Q: The target is an RNA-binding protein from Bacillota.

Target sequence: MSENTVRIGQLVSSIQGRDSGRFYLITGIENETMVYVADGEGRKVENPKRKNCKHLIHYDVVAGYILEKVQIGKKVTNTDVRKELKNLVSQLPNL

Starting minibinder: GLTPKEAARFFKLIVDYVFLNTKAGASISYTTRQARELMERLLEELSKLSRKDRKRLLRRFIRVAKKMAKKYPEMAEVYEEMARMLEEMLRAT

In silico complex, binder last:
């Protein structure tokens, strides 16, 4: 959908702070302003980071496998998140 | 405000945003609008840095944007717009 719609499994990256430049997947949505993010290693799915949406870049890219698992009520694992992030990030150009 | 290192990371993330969105099939017009919005936020942060750091980063970012535009013709319009925005600030600096 549009850039103003956050989704579970959406790829995001942090703009500011000690974690600036890090990529995450959205694993939870609290409200229009706040989401939960995880990368499956430093920020595991069972202890995600709460982030303000304005401190994130929201990519129009969703890890479909993650979204599917959530929709059918299956547990999203740290391995799922790590694999999906690696797949998405590995496609980025080397600057 | 952002440090020079954080600003450079932010710029890289915008470059990556344009790349991933275009490869995912997002329209150039939509991607350009989103990139401009992100770039405006980056430019605001650059305005808070010392004149020396701002010029150094602007010159580097312009080179990267132009390189990406040349390397990836299908998204060149977006990277060229980013370069124009950076050049405008450099001229004003």
């Amino acid at each position: 959908m549009s850039e103003n719609t956050v989704r579970i499994g959406q790829l995001v990256s942090s703009i500011q702070g000690r974690d600036s430049g890090r990529f995450y997947l959205i694993t939870g949505i609290e409200n229009e302003t706040m989401v939960y993010v995880a990368d499956g290693e430093g920020r595991k799915v069972e202890n995600p980071k709460r982030k303000n949406c304005k401190h994130l870049i929201h990519y129009d890219v969703v890890a479909g496998y993650i979204l599917e698992k959530v929709q059918i009520g299956k547990k999203v694992t740290n391995t799922d998140v790590r694999k999906e992030l690696k797949n998405l990030v590995s496609q980025l150009p080397n600057l | 405000g952002l440090t020079p290192k954080e600003a450079a990371r932010f710029f890289k993330l915008i470059v990556d945003y344009v790349f991933l969105n275009t490869k995912a099939g997002a329209s150039i017009s939509y991607t350009t609008r989103q990139a401009r919005e992100l770039m405006e936020r980056l430019l605001e942060e650059l305005s808070k840095l010392s004149r020396k750091d701002r010029k150094r980063l602007l010159r580097r970012f312009i080179r990267v944007a132009k390189k990406m535009a040349k390397k990836y013709p299908e998204m060149a319009e977006v990277y060229e717009e980013m370069a124009r925005m950076l050049e405008e600030m450099l001229r004003a600096t």

A: All the structures and changes in binding discussed here are predictions, not measurements.

Q: Evaluate phenylalanine in place of the binder's Leu13: better binder, worse binder, or equivalent?

A: A far worse binder, by prediction. Leu13, on the first helix, rests against the target's Ser13, Gly21, Phe23 and Ile57, whereas the mutant cannot be placed reliably. A rigid ring may fit this spot poorly. Only improvements carry forward, so the starting sequence remains the best design so far.

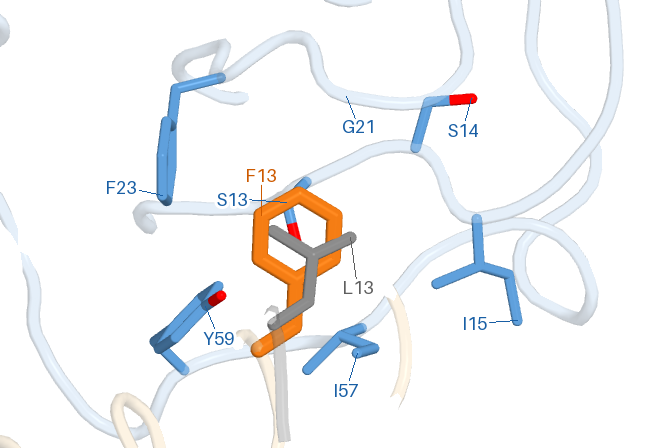
Phenylalanine (orange) in place of Leu13 (gray), with target residues in blue, including Ser13, Gly21, Phe23 and Ile57. Only one of the repeated predictions is pictured each time, with dashes for its possible hydrogen bonds; the discussion ignores those that don't recur across predictions.

Q: Is tryptophan in place of Tyr17 a gain or a loss for binding?

A: A predicted loss. Tryptophan keeps tyrosine's contacts with the target's Ile57 and Tyr59 and adds a hydrogen bond to the backbone of His58. However, binder Asn21 loses a hydrogen bond to target Asp60, and binder Tyr30 stops leaning on that residue, suggesting that the larger ring unsettles its neighbours.

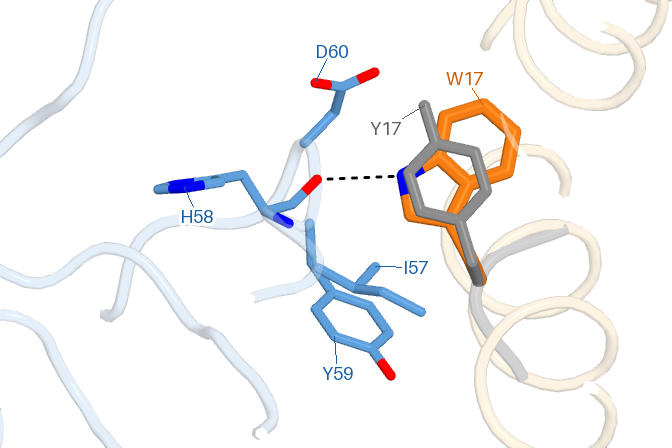
Tryptophan in place of Tyr17, with target Ile57, His58, Tyr59 and Asp60.

Q: With methionine in place of Phe19 and lysine in place of Asn21, does binding go down?

A: Yes, it is predicted to go down. Methionine still touches target Pro93. Lysine keeps the hydrogen bond to the backbone of target Asp60 and trades the side-chain bond for a salt bridge, while binder Tyr30 loses its packing there. The new charge pair is apparently not enough, though either substitution could be responsible.

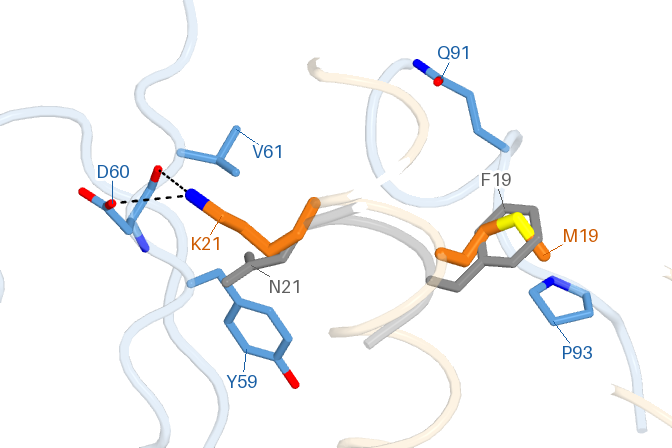
Methionine in place of Phe19 and lysine in place of Asn21, with target Asp60 and Pro93.

Q: Classify glutamine in place of Glu6, with phenylalanine in place of Arg41: affinity-enhancing, affinity-reducing, or neutral?

A: Affinity-reducing, as modelled. Glu6 only grazes the target, but Arg41, on the second helix, donates a hydrogen bond to the backbone of target Lys54, which a phenyl ring cannot do. Neither new residue holds a contact. The binder also loses hydrogen bonds from Arg9 to target Ser20 and from Asn21 to target Asp60.

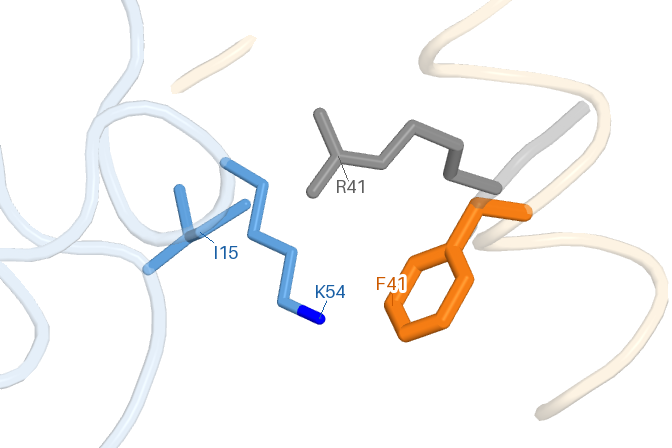
Phenylalanine in place of Arg41, with target Ile15 and Lys54.

Q: Is lysine in place of Ala26 harmful or helpful to the complex?

A: Helpful, the prediction says. Alanine in this loop makes no lasting contact, while the longer lysine reaches target Asp60 and lies against it. Opposite charges may contribute, although no salt bridge appears. This mutant becomes the best design so far.

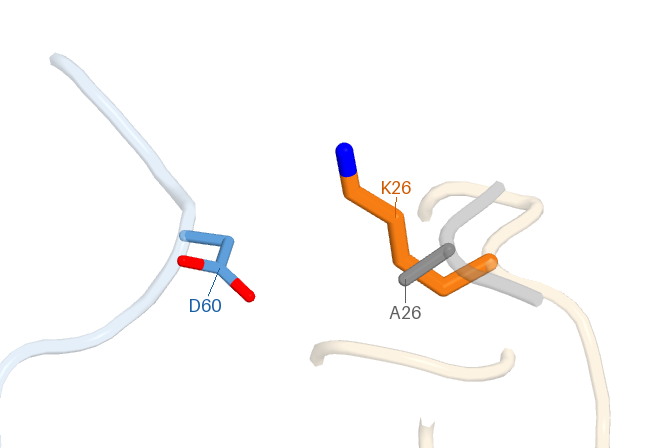
Lysine in place of Ala26, with target Asp60.

Q: Does glutamate in place of Leu2 make a better, worse or equivalent binder?

A: A worse one, as computed. Leu2, just ahead of the first helix, sits against target Gln16. Glutamate gives up that contact, perhaps because its charge favors water. Farther away, binder Tyr30 no longer rests on target Asp60.

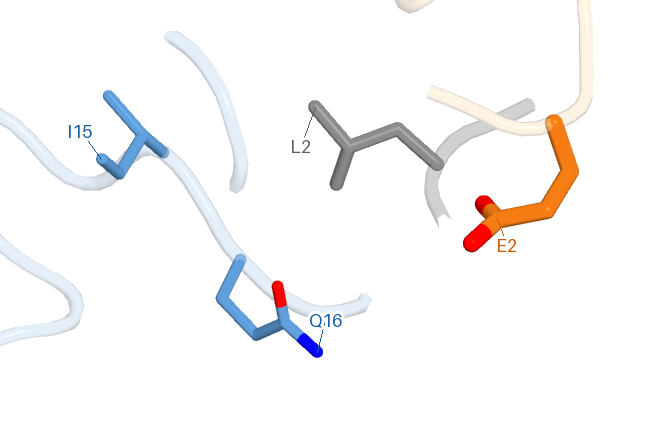
Glutamate in place of Leu2, with target Ile15 and Gln16.

Q: Take alanine in place of Asp16 and methionine in place of Lys26. A gain or a loss?

A: A large predicted gain. Both positions keep their target partners, Leu92 and Asp60 respectively. Binder Phe19 now also reaches target Leu92, and binder Leu20 reaches target Gln91, though binder Val64 leaves target Leu95. Removing a charge beside a leucine plausibly lets the helix settle closer, but the credit cannot be divided between the substitutions. Both are carried forward.

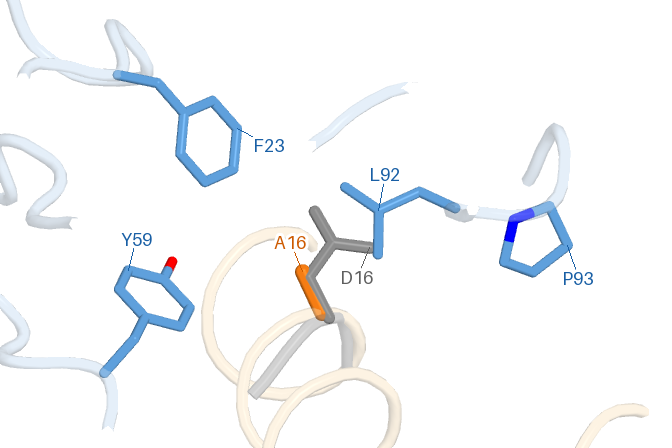
Alanine in place of Asp16, with target Phe23, Tyr59, Leu92 and Pro93.

Q: Is tryptophan in place of Phe10 affinity-enhancing, affinity-reducing, or neutral?

A: It is expected to reduce affinity. Phe10 spans the target's Ile15 and Ile57, while tryptophan touches only Ile15, and binder Arg9 loses its hydrogen bond to target Ser20. The smaller ring seems to match this hydrophobic patch better.

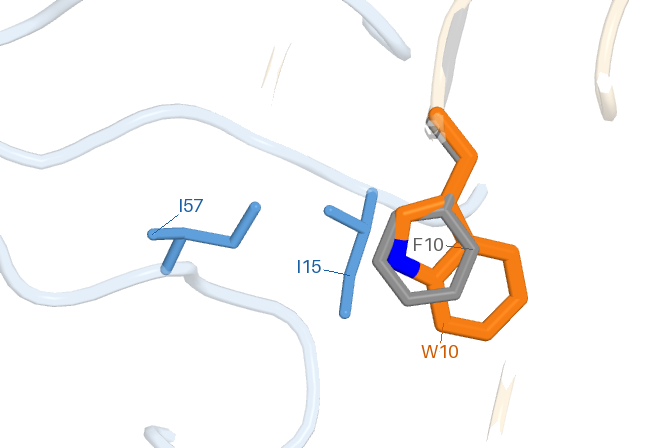
Tryptophan in place of Phe10, with target Ile15 and Ile57.

Q: Are lysine in place of Leu13 and arginine in place of Tyr72 harmful or helpful together?

A: Very harmful, in the prediction. Leu13 normally meets the patch around target Phe23, and Tyr72, in a loop, lies against target Pro93. With both made positive, no dependable arrangement of the complex emerges, so contacts cannot tell us which matters more.

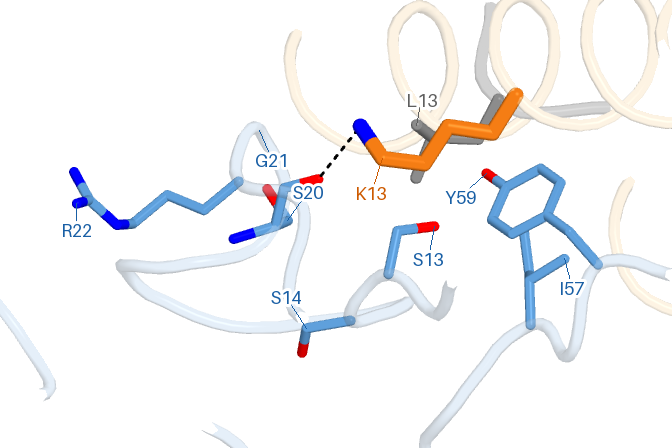
Lysine in place of Leu13, with target Ser13, Gly21, Ile57 and Tyr59.

Q: Evaluate leucine in place of Glu6 with lysine in place of Ser27: better, worse, or equivalent?

A: Far worse in computed binding. Position 6 only brushes the target before and after, and loop position 27 has no stable contact either way. Binder Arg9 loses its bond to target Ser20, and binder Leu20 parts from target Gln91, but these changes hardly explain so large a drop.

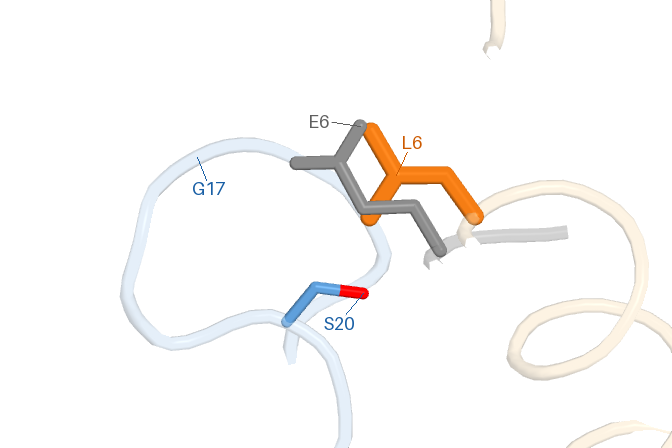
Leucine in place of Glu6, with target Gly17 and Ser20.

Q: Would isoleucine in place of Tyr17 and leucine in place of Phe19 be a gain or a loss?

A: A heavy loss is predicted. Tyr17 covers the target's Ile57 and Tyr59 and hydrogen-bonds to Asp60, while binder Phe19 lies along target Gln91, Leu92 and Pro93. The mutant finds no convincing position on the target. Smaller aliphatic side chains presumably cannot stand in for one or both rings.

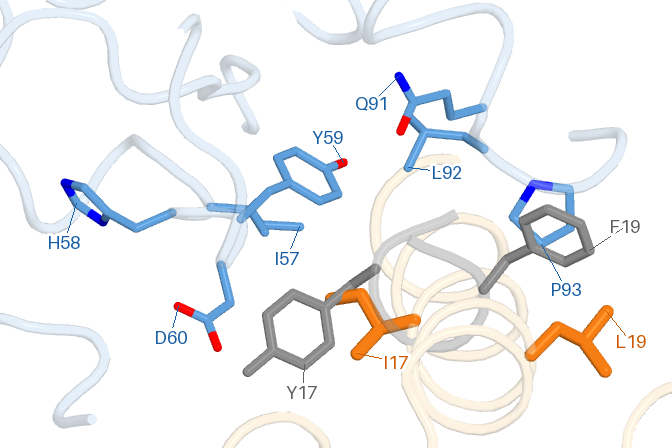
Isoleucine in place of Tyr17 and leucine in place of Phe19, with target Ile57, Tyr59, Asp60, Leu92 and Pro93.

Q: Does binding fall with tyrosine in place of Leu20 and histidine in place of Tyr30?

A: Yes, modelled binding falls sharply. The new tyrosine leaves target Gln91 but adds the target's Leu11, Val61 and Leu88. On the second helix, histidine loses Tyr30's hydrogen bond and packing with target Asp60, and binder Asn21 loses a bond there too. The added contacts may not repay the disruption around that aspartate.

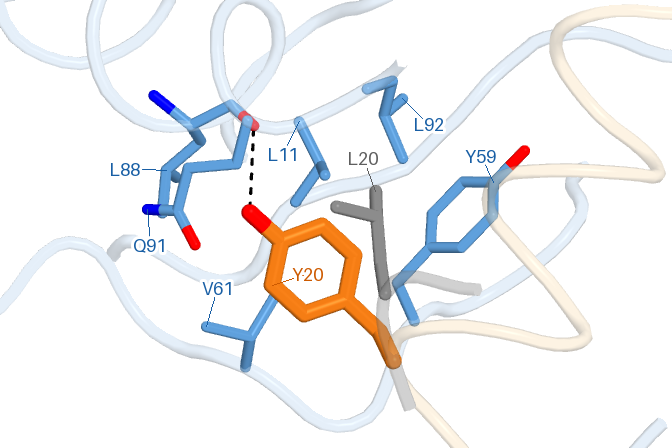
Tyrosine in place of Leu20, with target Leu11, Tyr59, Val61, Leu88 and Leu92.

Q: How would you classify the effect on affinity of tryptophan in place of Met26 and leucine in place of Arg41?

A: Neutral, by prediction. Tryptophan stays against target Asp60 and adds a hydrogen bond to its backbone, while leucine forfeits arginine's bond to the backbone of target Lys54. The effects may cancel, or both may be small. Neither substitution is kept.

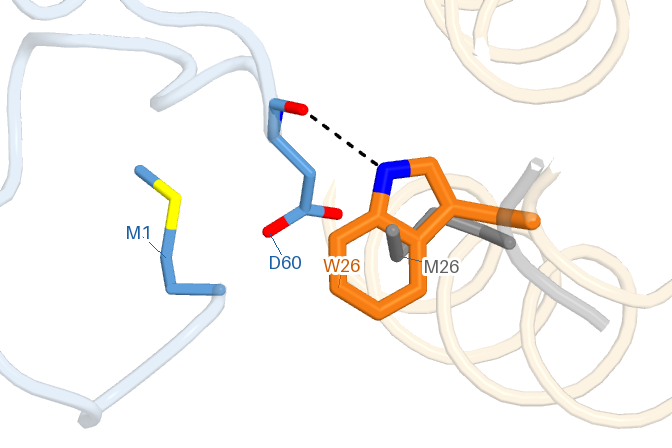
Tryptophan in place of Met26, with target Met1 and Asp60.

Q: Is valine in place of Asn21 harmful or helpful?

A: Harmful, as modelled. Asparagine's amide hydrogen-bonds to both the backbone and the side chain of target Asp60. Valine's side chain has no polar group and merely skims the target's Asp60 and Val61, which suggests that those bonds matter.

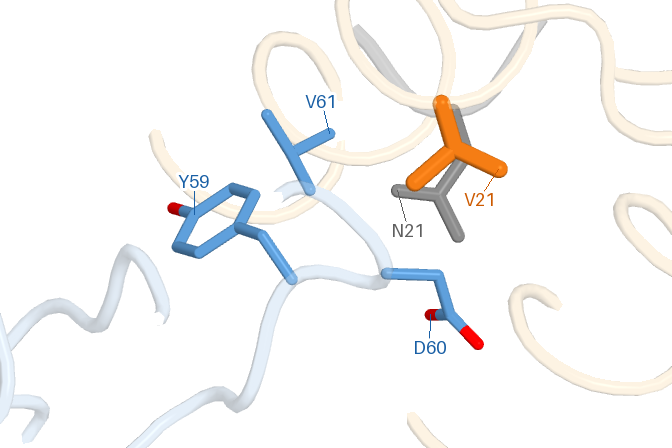
Valine in place of Asn21, with target Tyr59, Asp60 and Val61.

Q: Evaluate serine in place of Tyr17 with isoleucine in place of Ala24: better binder, worse, or equivalent?

A: A much worse binder is predicted. Serine still touches target Tyr59 but loses Ile57 and the hydrogen bond to Asp60. Isoleucine meets target Asp60 more fully than alanine does, yet the binder's Leu13, Phe19 and Leu20 all shed contacts. The missing ring is the likelier cause, though it is not changed alone here.

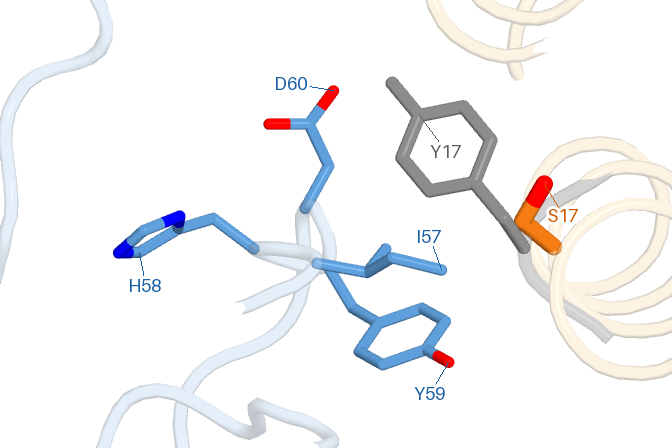
Serine in place of Tyr17, with target Ile57, His58, Tyr59 and Asp60.

Q: Is methionine in place of Ala16 a gain or a loss?

A: A computed loss. Methionine keeps target Leu92 and also reaches Phe23 and Leu95, but binder Leu20 comes away from target Gln91. Extra bulk here may prop the helix off the surface.

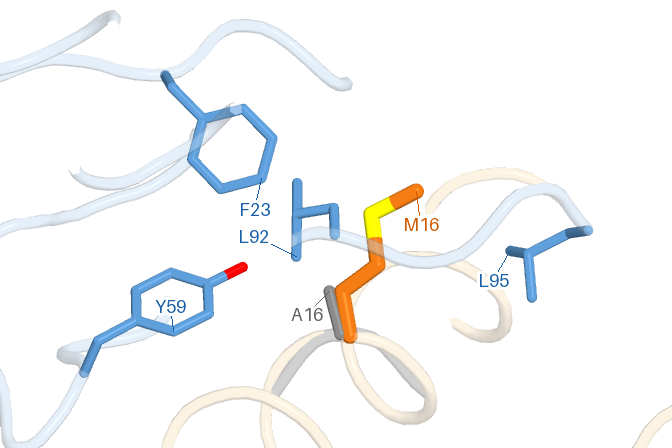
Methionine in place of Ala16, with target Phe23, Tyr59, Leu92 and Leu95.

Q: With arginine in place of Leu13, does binding go down?

A: No, it is predicted to go up. Arginine gives up target Ile57 but keeps Ser13, Gly21 and Phe23, and adds a hydrogen bond to the backbone of Gly21. Its flexible stem probably does much of leucine's job, while its tip offers a bond that phenylalanine cannot make and the shorter lysine may not reach. This is now the best design so far.

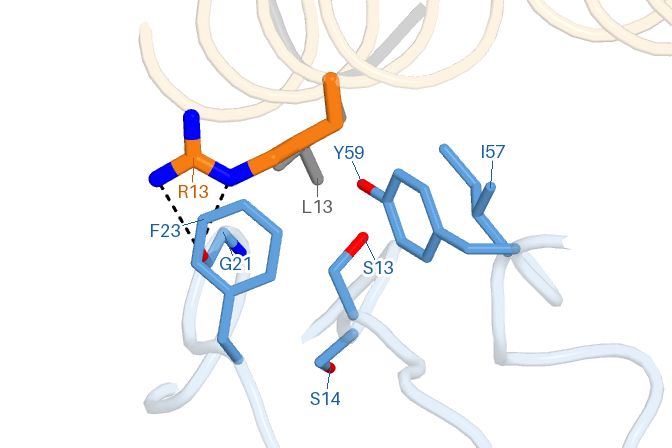
Arginine in place of Leu13, with target Ser13, Gly21, Phe23 and Ile57.

Q: Classify asparagine in place of Glu6 with histidine in place of Tyr30: enhancing, reducing, or neutral?

A: Strongly affinity-reducing, in the prediction. In the best design so far, Glu6 hydrogen-bonds to the backbone of target Gly17, and asparagine loses that bond. Histidine still bonds to target Asp60 but leans on Glu3 instead. The binder's Leu2, Arg9 and Leu20 lose contacts too, so the damage looks widespread and cannot be pinned on one substitution.

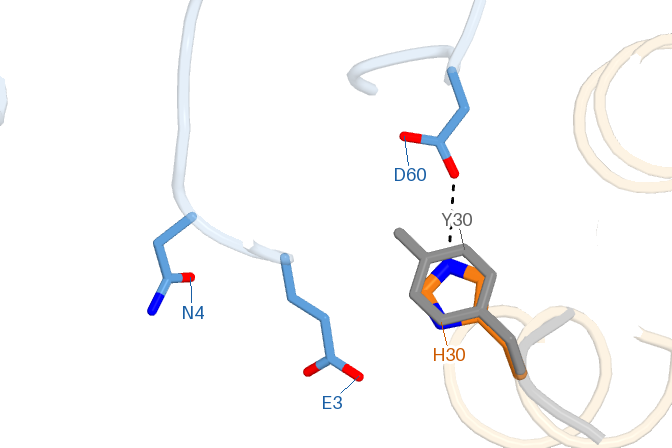
Histidine in place of Tyr30, with target Glu3, Asn4 and Asp60.

Q: Are alanine in place of Arg13 and methionine in place of Tyr17 harmful or helpful?

A: Very harmful to predicted binding. Alanine abandons the target's Ser13, Gly21 and Phe23, making only a hydrogen bond from its own backbone to target Tyr59. Methionine retains the target's Ile57 and Tyr59 but loses His58 and the bond to Asp60. Both losses plausibly contribute.

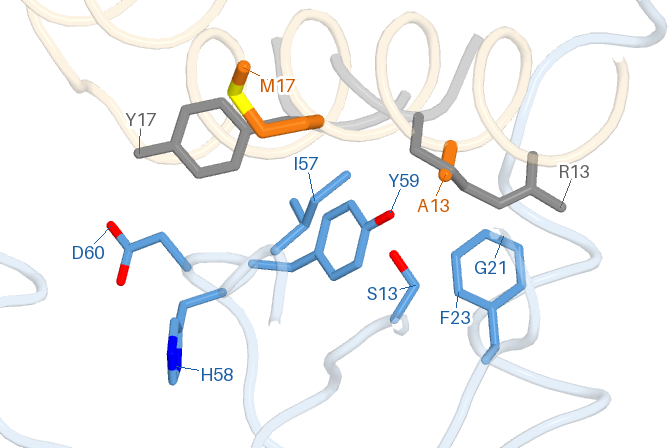
Alanine in place of Arg13 and methionine in place of Tyr17, with target Gly21, Phe23, Ile57, Tyr59 and Asp60.

Q: Which design comes out best overall?

A: The one with arginine in place of Leu13, alanine in place of Asp16 and methionine in place of Ala26. It is predicted to bind far better than the starting design, with a confidently modelled interface.

Its sequence: GLTPKEAARFFKRIVAYVFLNTKAGMSISYTTRQARELMERLLEELSKLSRKDRKRLLRRFIRVAKKMAKKYPEMAEVYEEMARMLEEMLRAT

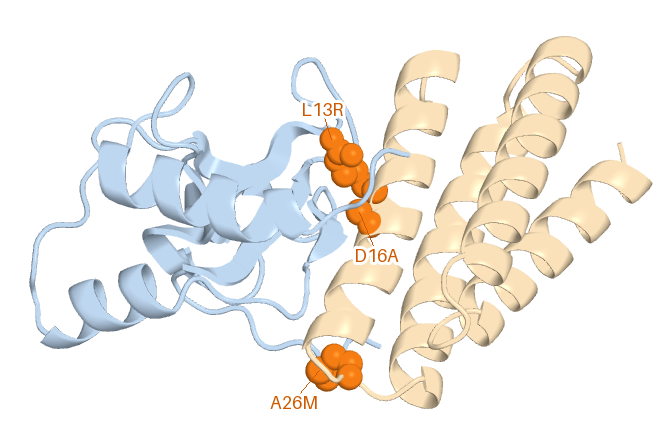
The whole final complex, with the target pale blue, the binder pale orange and the substituted Arg13, Ala16 and Met26 as orange spheres.

Q: What does this target want from a binder?

A: The predictions favor a first helix with closely fitted side chains: Phe10 on the target's Ile15 and Ile57, Tyr17 along its Ile57 to Asp60 stretch, and Phe19 and Leu20 around its Leu92. Binder position 13 does best with arginine, which combines packing with a hydrogen bond to the target's backbone, and position 16 appears to suit small, uncharged alanine. Around target Asp60, they favor hydrogen bonds from the binder's Tyr17, Asn21 and Tyr30, with a long side chain at position 26.

They argue against bulkier rings at binder positions 10 and 17, phenylalanine at 13, methionine at 16, valine at 21 and glutamate at 2. Shrinking Tyr17 or Tyr30 also looks costly, although that evidence comes only from paired substitutions. Added contacts often fail to improve predicted binding when existing ones are lost elsewhere.